# A helical minibinder against a bacterial SnoaL-like protein

A methionine juts from one helix of the target, a bacterial SnoaL-like domain-containing protein, into a hydrophobic patch flanked by loops. A 70-residue minibinder was modelled with its third helix across this site.

Target sequence: MSNFDRSTTEGAARYFQNCVRNGDVEGALSCFDAEAVYIPTLGNVVKGTAEIRKGLETLCGMKPNLQAKRSMAFEAGDLASWVDEWTLQATLPDGTALNMKGVSGDILKRQSDGTWVYLVDNPYGAAVLGEAD

Starting binder: SKSERLKEVIKELIKKYKGKKELTKVLERLLKRANDDDDFDQNLFQLLMAIGFFADDNEELYEEILRRLR

Backbone model:
């Protein structure tokens, strides 16, 4: 049984990943600030609960096995720079296997109740700079 | 190669959705980087996420895309 201490940056991030693995869109969405920024695909930046839900519904629909290898937090007051080395495996409806990995570049925010949420969720990290212009 | 087939699928989708500027912008960027078979899984993931985010009720489209890539 997984226990997640959302009063820590790692616990909040792992709770999010567990929600995604379980297809729990509303649980995953609860990990975001109401004005959070999310990057569902390279070249598409979305903001706020409704747009983030749409991205999470799409992601969870792939039934991804989203896992973390390593992470690092750099806390400054109620903000944290969060770097997460992740892997993702999915089997698509036709049996096609996807195997991916990446390193995020996120900002977490501590809420007034002491729990952490994403303020910026950039799962692609520096790859957002890899565009041809 | 499977990356060449992916590029052809992306080109067709750009034409099909030419009236949806946010989708075609994402697809055009993906087309530029979809050259390396080592990145195929990432590029296919990006395509499927873009379709799911921007295209309405396209379960048949997902199936067609996957069939073309076999």
């Amino acid at each position: 049984m997984s226990n997640f201490d959302r009063s820590t940056t790692e616990g909040a991030a792992r709770y999010f990943q567990n929600c995604v693995r379980n297809g729990d869109v509303e649980g995953a969405l609860s990990c975001f600030d109401a004005e959070a920024v999310y990057i569902p695909t390279l070249g598409n930046v979305v903001k706020g609960t409704a747009e983030i839900r749409k991205g999470l519904e799409t992601l969870c629909g792939m039934k991804p096995n989203l896992q973390a290898k390593r992470s690092m937090a750099f806390e400054a007051g109620d903000l944290a720079s969060w770097v997460d080395e992740w892997t993702l495996q999915a089997t698509l409806p036709d049996g096609t296997a996807l195997n991916m990995k990446g390193v995020s570049g996120d900002i977490l925010k501590r809420q007034s109740d002491g729990t952490w949420v994403y303020l910026v969720d950039n799962p692609y990290g520096a790859a957002v700079l890899g565009e041809a212009d | 190669s499977k990356s060449e087939r992916l590029k052809e699928v992306i080109k067709e989708l750009i034409k099909k959705y030419k009236g949806k500027k946010e989708l075609t912008k994402v697809l055009e960027r993906l087309l530029k980087r979809a050259n390396d078979d080592d990145d195929f899984d990432q590029n296919l993931f990006q395509l499927l996420m873009a379709i799911g985010f921007f295209a309405d009720d396209n379960e048949e489209l997902y199936e067609e895309i996957l069939r073309r890539l076999r």

All structures and effects on binding were predicted computationally, not measured. Each step applied swaps to the current lead, initially the starting binder, and was compared with it. Swaps were made together, so individual explanations are inferences.

## The third helix and its flanks

Step 1, Asp41→Gly + Arg70→His, replaced an aspartate touching target Leu98 and Asn99 and an arginine salt-bridged to target Asp94. Predicted binding was much weaker. Glycine only grazed Leu98 and histidine offered Asp94 a hydrogen bond instead, so lost packing or charge pairing may have mattered.

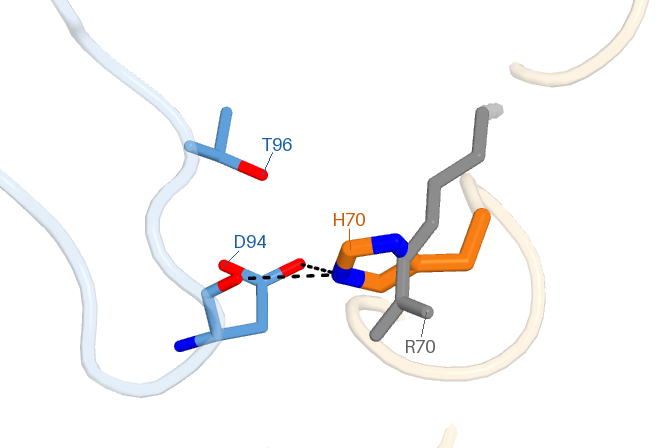
Arg70→His near target Asp94 and Thr96, with the old side chain gray, the new orange and target residues blue. The close-ups each come from a single predicted structure, whose polar contacts are dashed; the text follows the consensus of the predictions, so the two can differ.

In step 2, Arg33→Lys + Phe53→Tyr + Arg70→Gly, the outgoing arginines paired with target Glu131 and Asp94, while the phenylalanine lay against target Pro40, Val46 and Gly55. The combination was predicted to be strongly deleterious. Lysine kept its salt bridge, but glycine left Asp94, and tyrosine, despite new backbone hydrogen bonds, may have been too long.

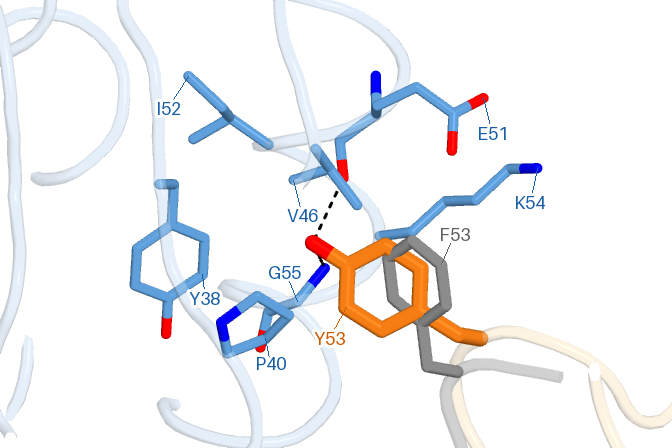
Phe53→Tyr among target Pro40, Val46, Glu51 and Gly55.

Step 3, Ala50→His + Gly52→Leu, enlarged residues that skimmed target Thr41 and Thr58, respectively. This variant was expected to be a far weaker binder. It could not be placed reliably, perhaps because the added bulk prevented close approach.

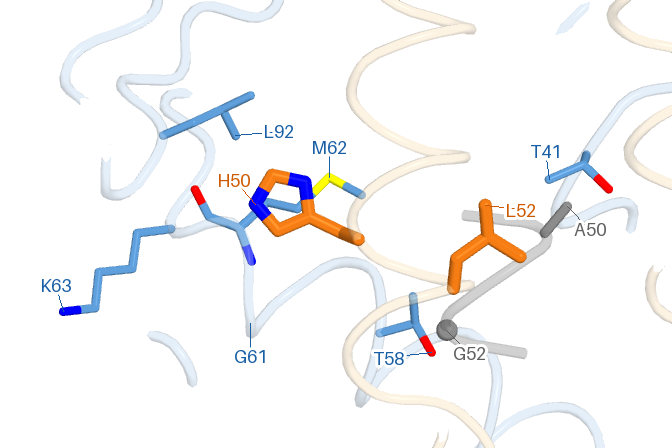
Ala50→His + Gly52→Leu overlaid on the earlier pose, near target Thr41, Thr58 and Met62.

Step 4, Glu22→Arg + Leu48→Tyr, changed a second-helix glutamate without a steady partner and a leucine resting on target Leu92. Predicted binding improved, and both swaps were kept. Arginine formed a salt bridge with target Glu51, while tyrosine spanned target Met62, Leu92 and Pro93, plausibly adding both charge complementarity and hydrophobic coverage.

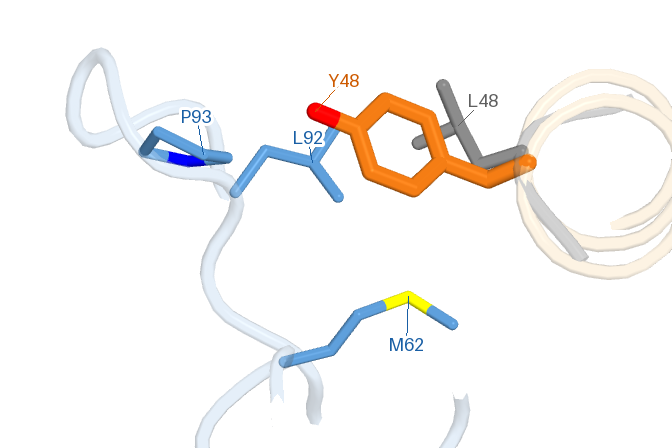
Leu48→Tyr beside target Met62, Leu92 and Pro93.

Step 5 was Tyr17→Phe + Asp41→Pro + Phe53→Ile. The tyrosine lay off the interface, the aspartate met target Leu98 and Asn99, and the phenylalanine touched target Asn44, Val46, Glu51 and Lys54. Predicted binding was stronger, making this the current lead. Phe17 remained uninvolved, but proline settled against target Thr96 and Leu98, and isoleucine against target Pro40, Lys54 and Gly55. Compact nonpolar groups apparently suited both places.

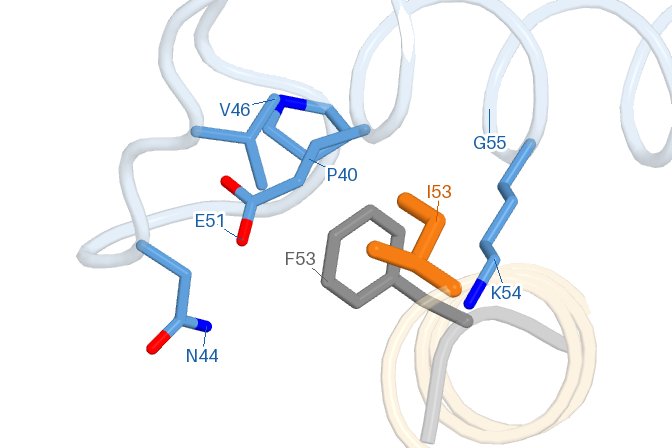
Phe53→Ile among target Pro40, Val46, Lys54 and Gly55.

Step 6, Leu44→Met + Phe45→Leu, altered a leucine touching target Leu92 and a ring nestled among target Leu59, Met62, Leu92, Leu98 and Met100. Predicted binding was reduced. Methionine additionally reached target Asp94, but the new leucine fell short of Leu59 and probably underfilled the pocket.

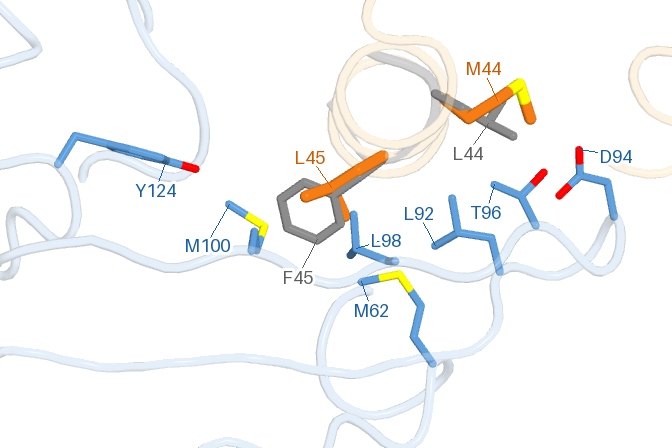
Leu44→Met + Phe45→Leu near target Met62, Leu92, Leu98 and Met100.

## The rim of the site

In step 7, Ile53→Gln + Leu66→Val, the isoleucine had touched target Pro40, Lys54 and Gly55, and the fourth-helix leucine target Pro93 and Asp94. The pair was predicted to be roughly neutral and was not retained. Glutamine hydrogen-bonded to the target backbone at Glu51 and Gly55, perhaps offsetting its polarity, and valine preserved the leucine's contacts.

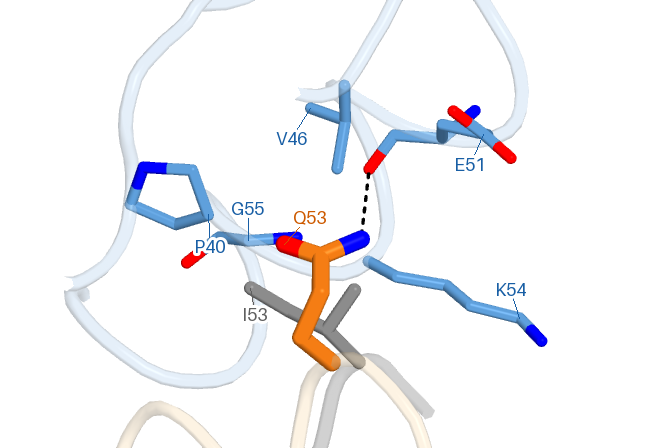
Ile53→Gln near target Pro40, Val46, Glu51 and Gly55.

Step 8, Arg29→Ser + Ala55→Val + Arg70→Asn, removed Arg29's hydrogen bonds to target Gly43 and Asn44 and its salt bridge to target Asp133. Neither other position then had a steady partner. The swaps were predicted to be beneficial and were carried forward. Serine hydrogen-bonded to target Glu131, while binder Arg33 gained contact with that residue and the backbone of target Leu42. The shorter neighbor may have given Arg33 room.

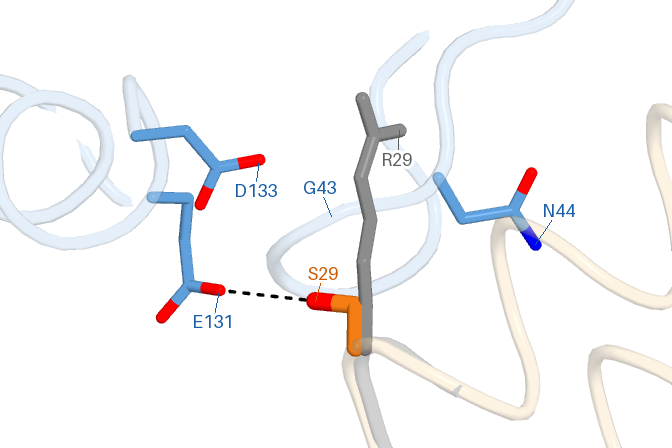
Arg29→Ser near target Gly43, Asn44, Glu131 and Asp133.

Step 9, Tyr62→Phe + Leu66→Lys, involved a tyrosine brushing target Thr58 and the leucine beside target Pro93 and Asp94. Predicted binding was essentially unchanged, and the current lead stood. Phenylalanine made no lasting contact, while lysine kept the leucine's partners, presumably through its aliphatic stem.

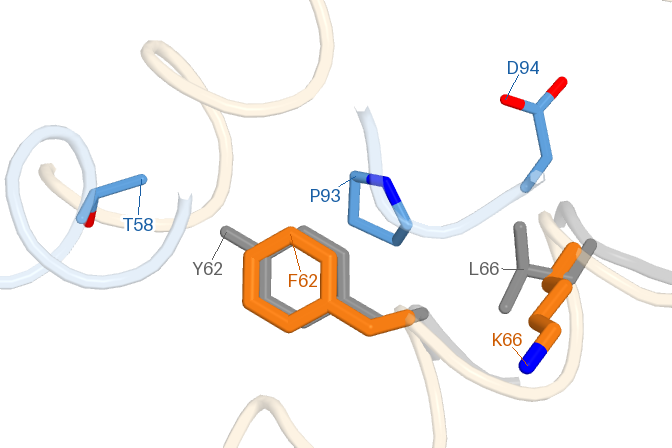
Tyr62→Phe + Leu66→Lys near target Thr58, Pro93 and Asp94.

Step 10, Phe40→Tyr + Tyr62→Phe + Leu66→Tyr, revisited those positions along with a ring resting on target Thr96. Predicted binding again stayed about level, and nothing was adopted. Of the new residues, only Tyr66 held a contact, with target Asp94, suggesting a tolerant rim.

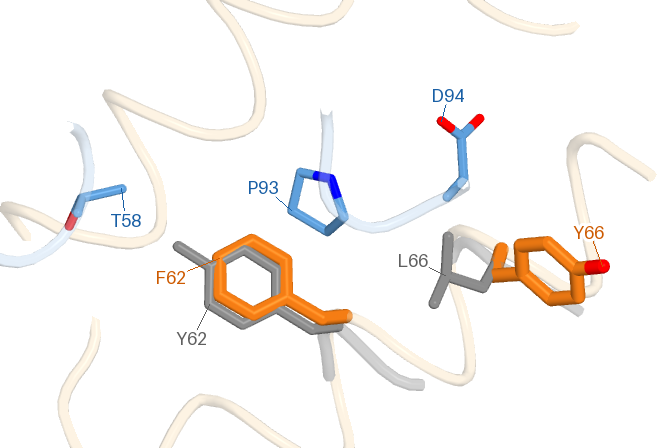
Tyr62→Phe + Leu66→Tyr near target Thr58, Pro93 and Asp94.

## The surfaces around target Met62 and Thr41

Step 11, Phe40→Ile + Gln46→Asn + Tyr48→Leu, shrank residues touching target Thr96, Thr41 and the Met62–Pro93 surface, respectively. Predicted binding was greatly reduced. No dependable arrangement of the complex emerged, possibly because several supports were shortened at once.

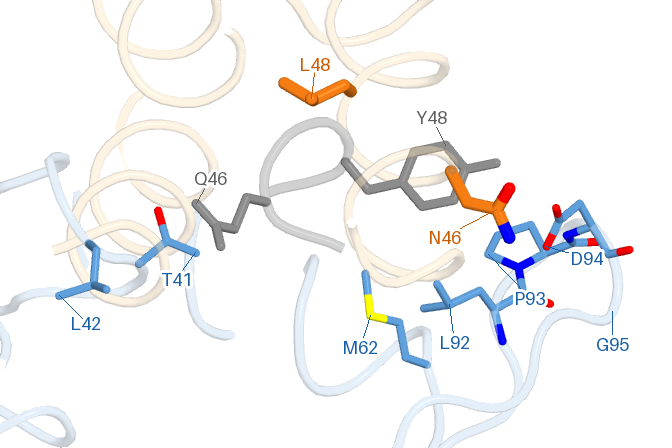
Gln46→Asn + Tyr48→Leu overlaid on the earlier pose, near target Thr41, Met62 and Pro93.

Step 12, Ser29→Thr + Phe40→Val + Tyr62→Gln, replaced the serine bonded to target Glu131 and the rings near target Thr96 and Thr58. The product was expected to be a weaker binder. None of the new residues kept its predecessor's contact, but similar losses were tolerated in step 10. Binder Arg33 also lost its bond to target Leu42, which may have mattered more.

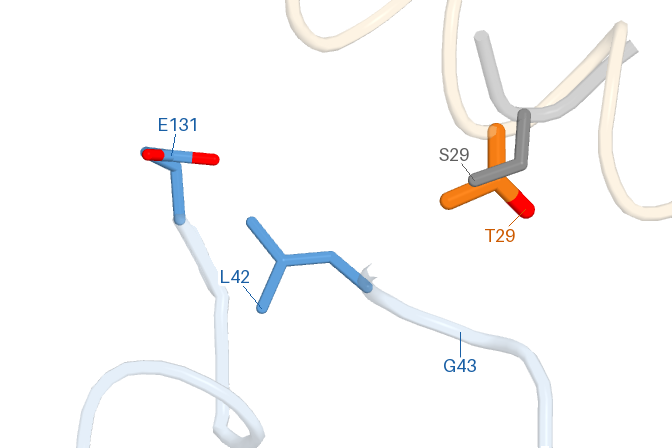
Ser29→Thr near target Leu42, Gly43 and Glu131.

In step 13, Phe40→Leu + Tyr48→Arg + Gly52→Ala, the old residues met target Thr96, covered target Met62 and Pro93, and skimmed target Lys54 and Thr58, respectively. Predicted binding was weaker. Leucine disengaged and alanine added nothing. Arginine touched Thr58 and Pro93 but left Met62, and was probably a poor substitute for a ring on this nonpolar surface.

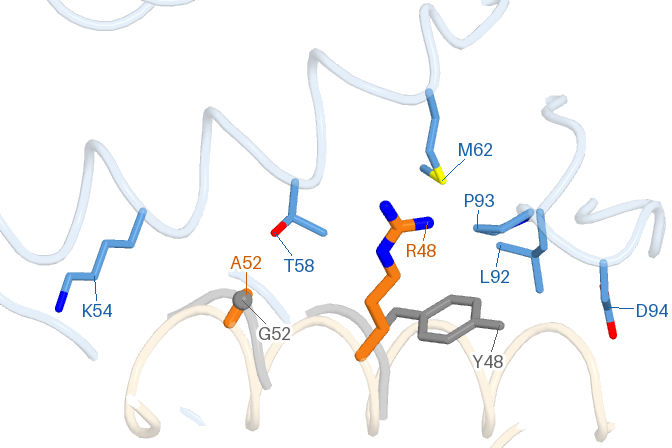
Tyr48→Arg + Gly52→Ala near target Thr58, Met62 and Pro93.

Step 14, Gln42→Glu + Tyr48→Ala + Val55→Ala, changed a glutamine grazing target Leu98, the same tyrosine and a loop valine without target contacts. This set was predicted to be deleterious. Glutamate reached target Met100, but Ala48 lost target Pro93 and scarcely met Met62, again pointing to the ring's value.

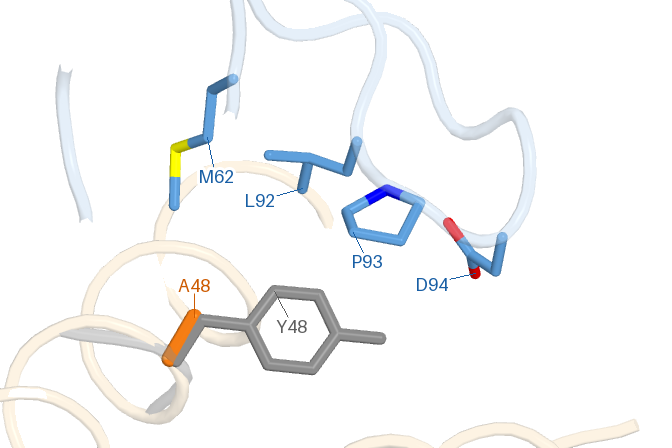
Tyr48→Ala beside target Met62, Leu92 and Pro93.

Step 15 was Leu44→Tyr + Met49→His + Phe54→Leu. The leucine had touched target Leu92, the methionine target Thr41, Gly55, Thr58 and Leu59, and the phenylalanine, lightly, target Asn44 and Val46. Predicted binding was far weaker. Tyrosine extended to target Asp94 and the new leucine stayed marginal. Histidine hydrogen-bonded to the target backbone but lost Leu59, suggesting that this recess favored a flexible hydrophobic chain.

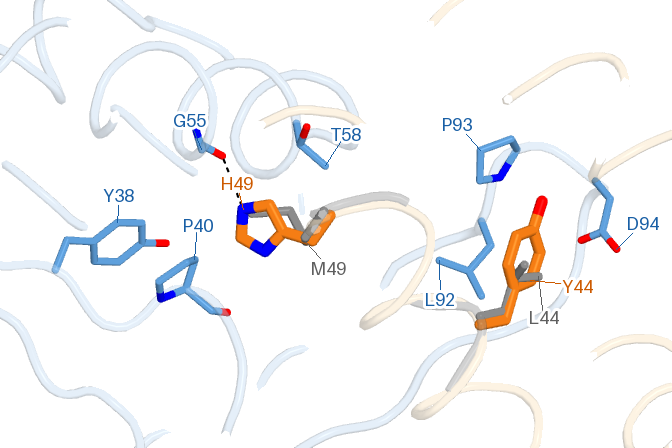
Leu44→Tyr + Met49→His near target Pro40, Gly55, Thr58 and Leu92.

Step 16, Gln42→Leu + Gln46→Leu + Ala50→Arg, replaced residues lying near target Leu98, Thr41 and Asn44, respectively. Predicted binding was reduced. The leucines touched target Met100 and Thr41, and arginine hydrogen-bonded to target Thr41 and Leu42. Binder Arg33 lost its hold on that Leu42, so the newcomer may have displaced it.

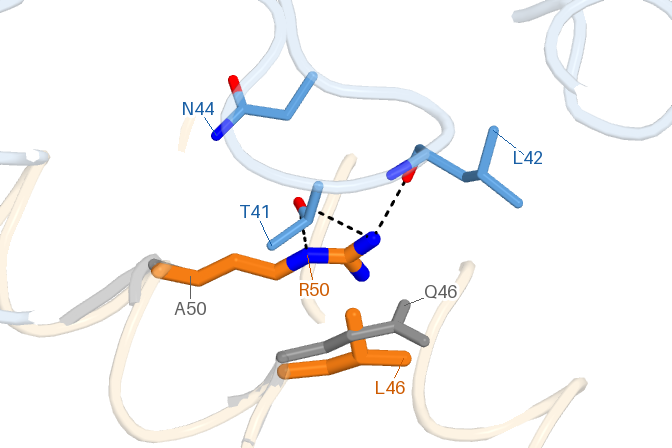
Gln46→Leu + Ala50→Arg near target Thr41, Leu42 and Asn44.

## What the target favors

The best design combined the swaps of steps 4, 5 and 8. It was expected to be a much stronger binder than the starting sequence, and its interface was modelled with confidence.

Final binder: SKSERLKEVIKELIKKFKGKKRLTKVLESLLKRANDDDDFPQNLFQLYMAIGIFVDDNEELYEEILRRLN

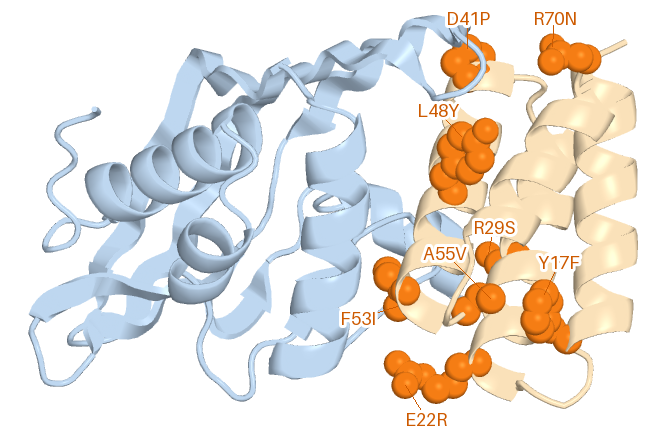
The final complex, with the target pale blue, the binder pale orange and changed side chains as orange spheres.

The predictions favored a hydrophobic third helix. Aromatic binder residues suited position 45, in the pocket lined by target Leu59, Met62, Leu98 and Met100, and position 48, over target Met62 and Pro93. Flexible Met49 reached target Leu59, while compact Pro41, Leu44 and Ile53 covered the surrounding surface. At the edges, binder Arg22 and Arg33 complemented target Glu51 and Glu131, with a small serine at binder position 29.

Binder positions 62 and 66 appeared tolerant. The predictions disfavored combinations that enlarged binder Ala50 or Gly52, removed the rings at 40, 45 or 48, or put histidine at 49. Extra hydrogen bonds did not appear to compensate for poorer hydrophobic fit.